Client: The target is the mRNA interferase YafQ from Bacteroidota: MYQLEQTGKFKKDIKLAKKRGLDMRLLDEVVTHLVEKGSLPQKNKPHKLTGNYKGFWECHIQSDWLLVWEQDEAIRLITLTRTGTHSDLF

The starting antibody Fv, numbered sequentially along each chain, is: VH: EVKLVESGGGLVAPGGSLKLSCAASGFTFSKYLMSWVRQTPEKRLEWVAYIDDDGDETYYPDTVKGRFTISRDNAKNTLYLQMSSLKSEDTAIYYCIRKTLIYSYWGQGTTLTVSS VL: DVLMTQTPLSLPVSLGDQASISCRSSQTIDDNFFNYDLEWYLQKPGQSPKLLIYRISRRASGVPDRFSGSGSGTDFTLKISRVEAEDLGVYYCFQAGEDTYTFGGGTKLEIK

Consultant: Every structure and binding effect here is computed, with nothing measured.

Client: The first step is H:L101S/L:E98D, in CDR-H3 and CDR-L3. How does it fare?

Consultant: It scores below the starting design, which remains the incumbent. H:L101 rests against the target's L4 and Q6 (target residues carry no prefix), which serine hardly reaches. L:D98 gains a salt bridge to K18 and contact with K15. Lost packing may outweigh that gain, though the replacements are not separated.

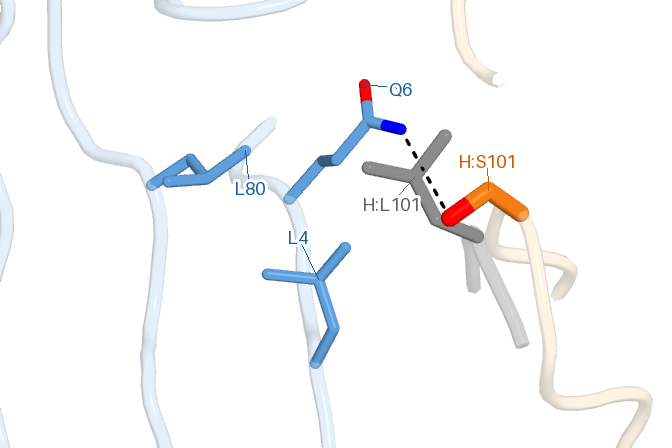
H:L101S beside L4, Q6 and L80, with the old side chain gray, the new one orange and target residues blue. In every panel, a dashed line is a polar contact in that particular model; only those that persist from model to model count as bonds in the text.

Client: What about H:D53E/L:Y54H, in CDR-H2 and the light framework?

Consultant: Predicted affinity is about unchanged, so the incumbent stays. Either acid at H:53 only grazes the region around G8, and histidine gives up the tyrosine's faint contact with M1. Both positions seem peripheral in this design.

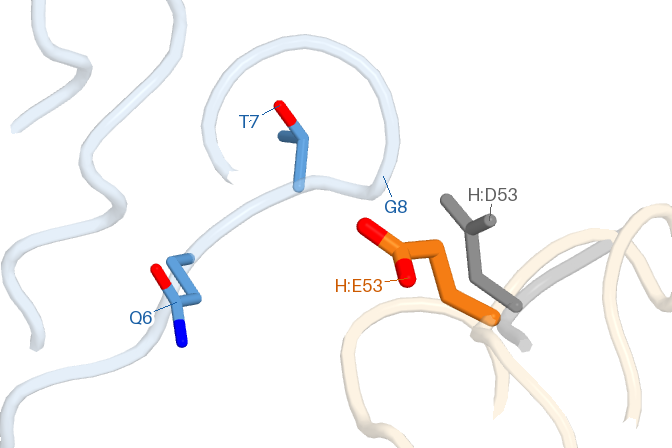
H:D53E near Q6, T7 and G8, with the old binder overlaid on the new pose.

Client: And H:D53S/H:T100R?

Consultant: That pair is less likely to bind, by the model, and is dropped. In CDR-H3, arginine keeps the threonine's packing on E5 and adds a salt bridge, while H:S53 has no lasting contact. The contacts don't explain the decline.

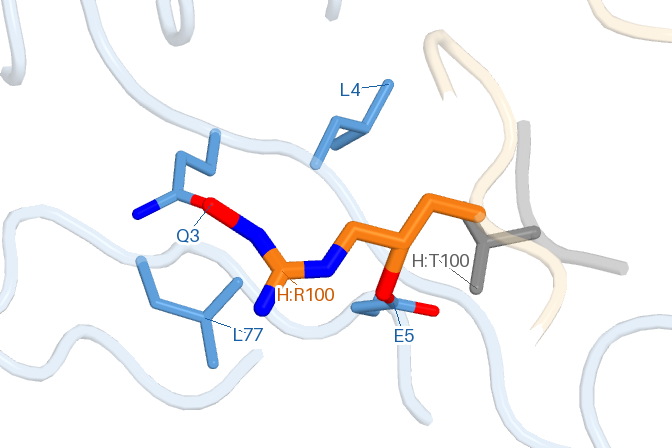
H:T100R with Q3, L4, E5 and L77.

Client: What does L:F34D/L:E98N do?

Consultant: It is expected to reduce affinity and is set aside. L:F34, in CDR-L1, nestles among F10, I14, L27, D28, V31 and L80, a mostly hydrophobic pocket. Aspartate trades all that for a salt bridge to K18, and L:F33 and L:R55 lose their bonds to D28. L:N98 remains marginal. Removing the ring from the pocket is the likelier cause.

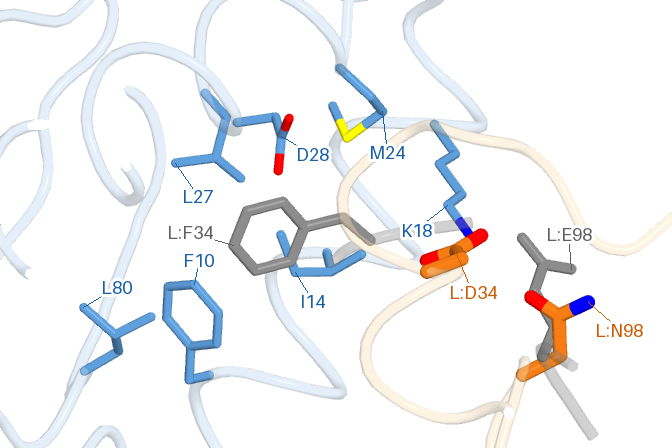
L:F34D/L:E98N with F10, I14, K18, M24, L27, D28 and L80.

Client: How about H:D54Q/H:I102Y?

Consultant: It scores level with the incumbent and is not kept. Neither residue at H:54, in CDR-H2, holds a contact. In CDR-H3, tyrosine loses the isoleucine's packing on L4, so that contact appears dispensable here.

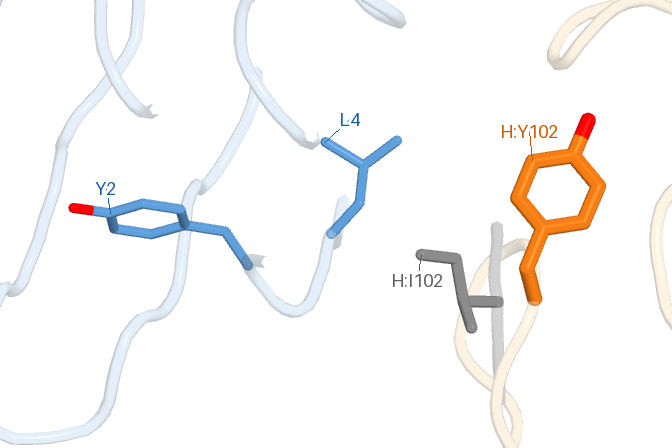
H:I102Y near Y2 and L4.

Client: Next is L:A60L, in CDR-L2, together with L:E98D.

Consultant: This design is far more likely to bind, by the model, and becomes the incumbent. L:E98 only brushes K11, K15 and K18, whereas the shorter aspartate forms a salt bridge with K18. L:N35 also comes to rest on M24. Neither alanine nor leucine at L:60 engages the target, and this step alone cannot divide the credit.

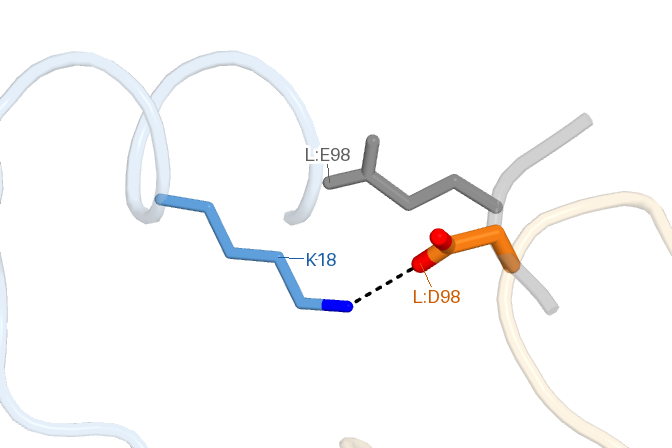
L:E98D and the target's K18.

Client: From there, H:I102L/L:F34H?

Consultant: It scores far below the incumbent and is discarded. H:L102 meets L4 just as isoleucine does. L:H34 keeps the backbone hydrogen bond to K18 and adds a bond to D28, but loses F10, L27, V31 and L80. A smaller, more polar ring probably suits that pocket poorly.

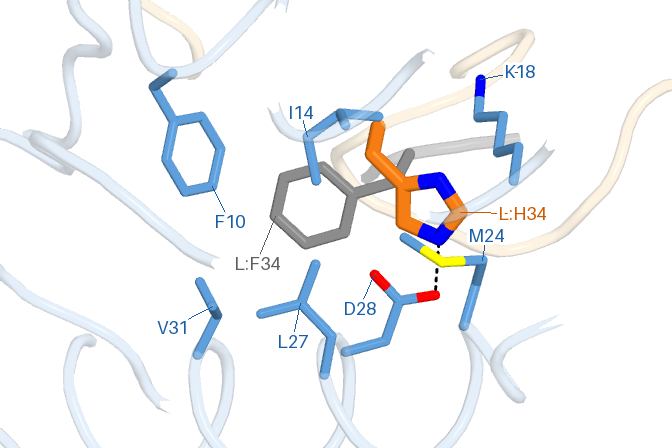
L:F34H among F10, I14, K18, M24, L27, D28 and V31.

Client: What happens with L:D98Y alone?

Consultant: Little change in affinity is expected, and aspartate stays. Tyrosine exchanges the K18 salt bridge for packing on Q6, K11 and I14, with hydrogen bonds to Q6 and K11. The position apparently accepts quite different chemistry.

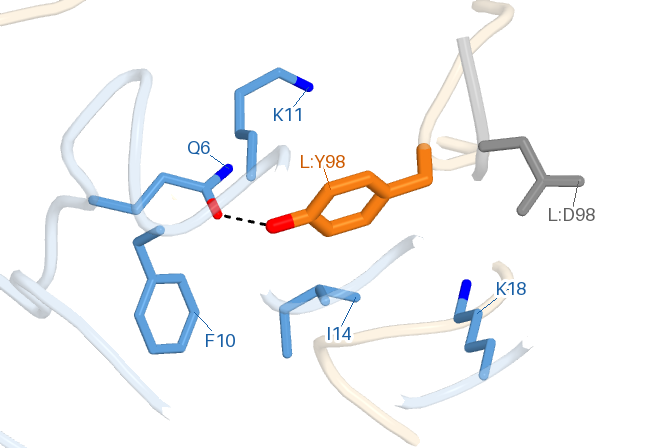
L:D98Y with Q6, F10, K11, I14 and K18.

Client: And L:F33Y, in CDR-L1?

Consultant: The model finds it about as likely to bind, so phenylalanine remains. Both rings lie against L4 and V31, and the backbone hydrogen bond to D28 persists. The added hydroxyl finds no partner on the target.

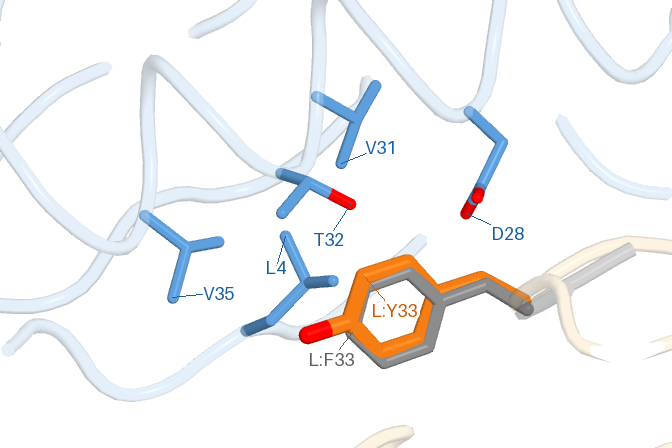
L:F33Y beside L4, D28, V31, T32 and V35.

Client: What if L:D98E restores the original glutamate?

Consultant: It scores about even with the incumbent, which keeps L:D98. Glutamate now reaches K18 too, while packing on K15 and bonding to K11 through its backbone. This design differs from the start only by L:A60L, which suggests that the leucine accounts for much of the earlier gain. The contacts don't show how.

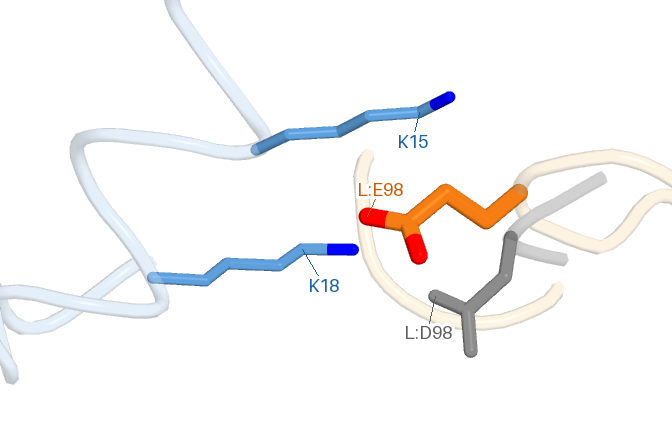
L:D98E with K15 and K18.

Client: How does H:Y103T, in CDR-H3, compare?

Consultant: It is expected to enhance affinity and is carried forward. Tyrosine leans on Q3, while threonine hydrogen bonds to it. Elsewhere H:K31 pairs with D72, and both H:K31 and H:Y32 reach L77, though H:R98 loses its salt bridge to E5. A small polar residue may let the heavy chain settle better against the target's strands.

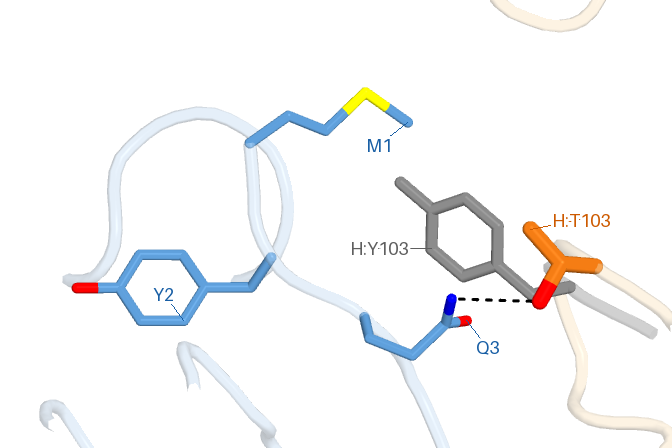
H:Y103T near M1, Y2 and Q3.

Client: Then H:L33F/H:I102T, in CDR-H1 and CDR-H3?

Consultant: The pair scores above the incumbent and replaces it. H:F33 retains the leucine's backbone hydrogen bond to E5 and spreads its ring over Q6, T7, G8 and K11, where a strand leads into a helix. H:T102 gives up M1 and V35 but still packs on L4, and now hydrogen bonds to its backbone. H:D53 engages T7 and G8, while L:D98 loses its bridge to K18. Either replacement, or both, could be responsible.

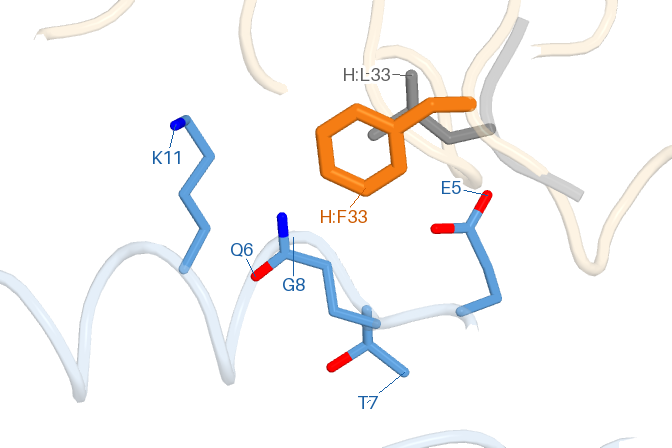
H:L33F with E5, Q6, T7, G8 and K11.

Client: What comes of H:Y32Q/L:F33H, one in each CDR1?

Consultant: Binding becomes much less likely, by the model, so neither is kept. Glutamine largely loses the tyrosine's packing on E5, and neighbouring H:F33 loses its hold on E5, T7 and G8. L:H33 retains L4 and V31, adding contact with T32 and another bond to D28. The loosened CDR-H1 may be to blame, but so may a polar ring against hydrophobic residues.

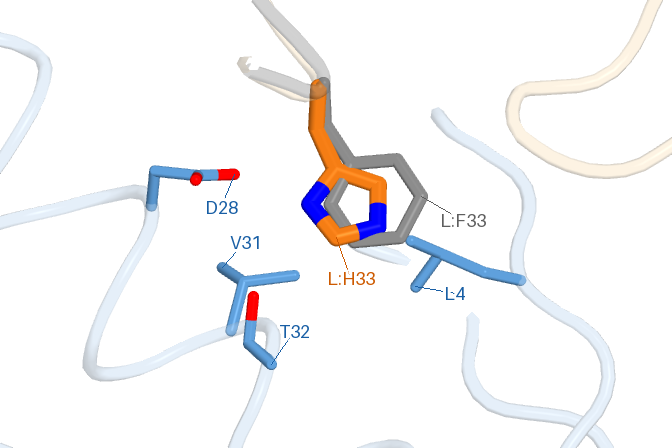
L:F33H beside L4, D28, V31 and T32.

Client: And H:L101R/L:N32D?

Consultant: It is expected to reduce affinity sharply, and the incumbent stands. Arginine preserves the leucine's packing and backbone pairing with L4, but H:T100 loses its hydrogen bond there and H:T102 its packing. In CDR-L1, aspartate puts a negative charge next to D28, where asparagine is neutral. Repulsion and a disturbed CDR-H3 are both plausible causes.

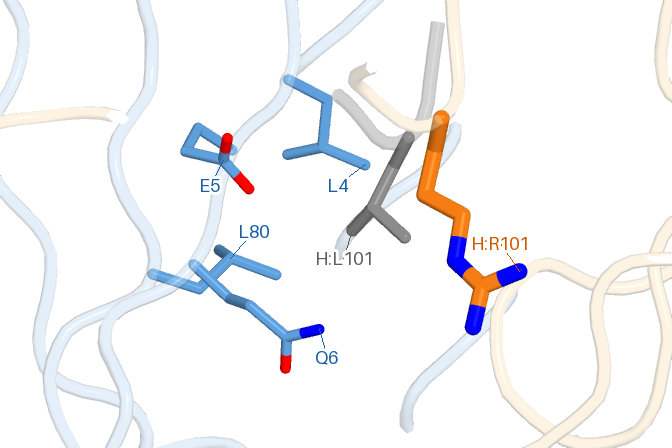
H:L101R with L4, E5, Q6 and L80.

Client: What about L:R58K, in CDR-L2?

Consultant: It scores much the same, and arginine stays. Lysine maintains the salt bridge to E36, although L:R55 loses its hydrogen bond to T32. Either positive side chain seems adequate.

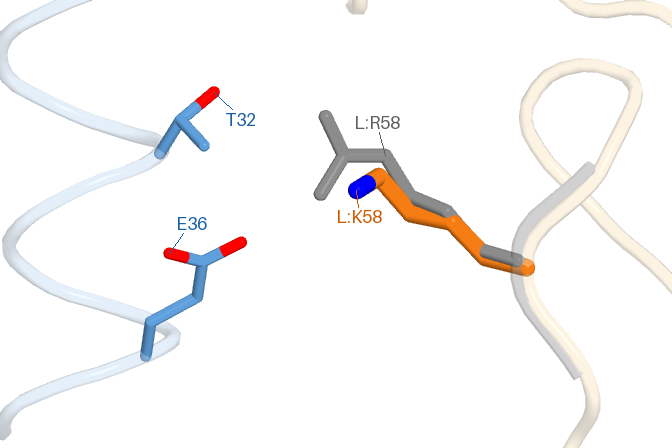
L:R58K near T32 and E36.

Client: And L:F33R/L:F34Y?

Consultant: That design falls far below the incumbent in predicted affinity and is dropped. Arginine lets go of L4 and V31 and scarcely meets D28. L:Y34 shifts toward L4 and T32, abandoning F10, I14, L27, L80 and the backbone bond to K18. The loop seems to lose its seat in the pocket, though the effects of charge and hydroxyl cannot be separated.

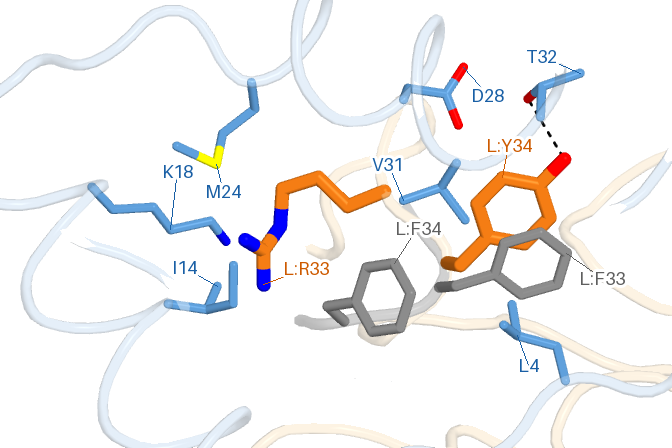
L:F33R/L:F34Y with L4, I14, K18, M24, D28, V31 and T32, the old binder overlaid on the new pose.

Client: Which design is best overall?

Consultant: The one carrying H:L33F/H:I102T/H:Y103T/L:A60L/L:E98D. It scores far above the start, and its interface is predicted with confidence. Its sequence is: VH: EVKLVESGGGLVAPGGSLKLSCAASGFTFSKYFMSWVRQTPEKRLEWVAYIDDDGDETYYPDTVKGRFTISRDNAKNTLYLQMSSLKSEDTAIYYCIRKTLTTSYWGQGTTLTVSS VL: DVLMTQTPLSLPVSLGDQASISCRSSQTIDDNFFNYDLEWYLQKPGQSPKLLIYRISRRLSGVPDRFSGSGSGTDFTLKISRVEAEDLGVYYCFQAGDDTYTFGGGTKLEIK

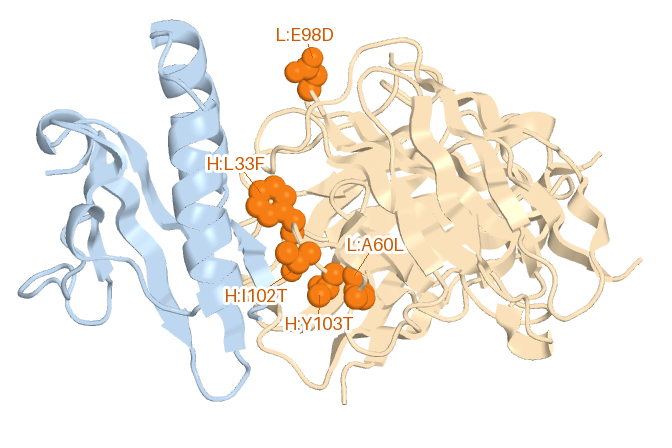
The final complex, with the target pale blue, the binder pale orange and side chains that differ from the start as orange spheres.

Client: So what does this target want from a binder?

Consultant: The predictions favor phenylalanine at L:34, in the pocket lined by F10, I14, L27, V31 and L80, with phenylalanine or tyrosine at L:33 over L4 and V31. Along the target's first strand, they favor H:L101 pairing with the backbone of L4, small hydrogen-bonding threonines at H:100, H:102 and H:103, and aromatic rings at H:32 and H:33. Leucine at L:60 also seems to help, without a direct contact.

Complementary charges surround this core in the model: L:R55 meets D28, L:R58 meets E36, H:K31 meets D72, H:D56 and H:E57 meet K12, and L:D99 meets K11 and K15. L:98 is tolerant.

The predictions argue against polar or charged residues at L:33 and L:34, an acid beside D28, and giving up H:Y32 or H:L101, although each of those warnings comes from paired replacements. An added salt bridge or hydrogen bond is no guarantee of better predicted binding, especially when it costs hydrophobic packing.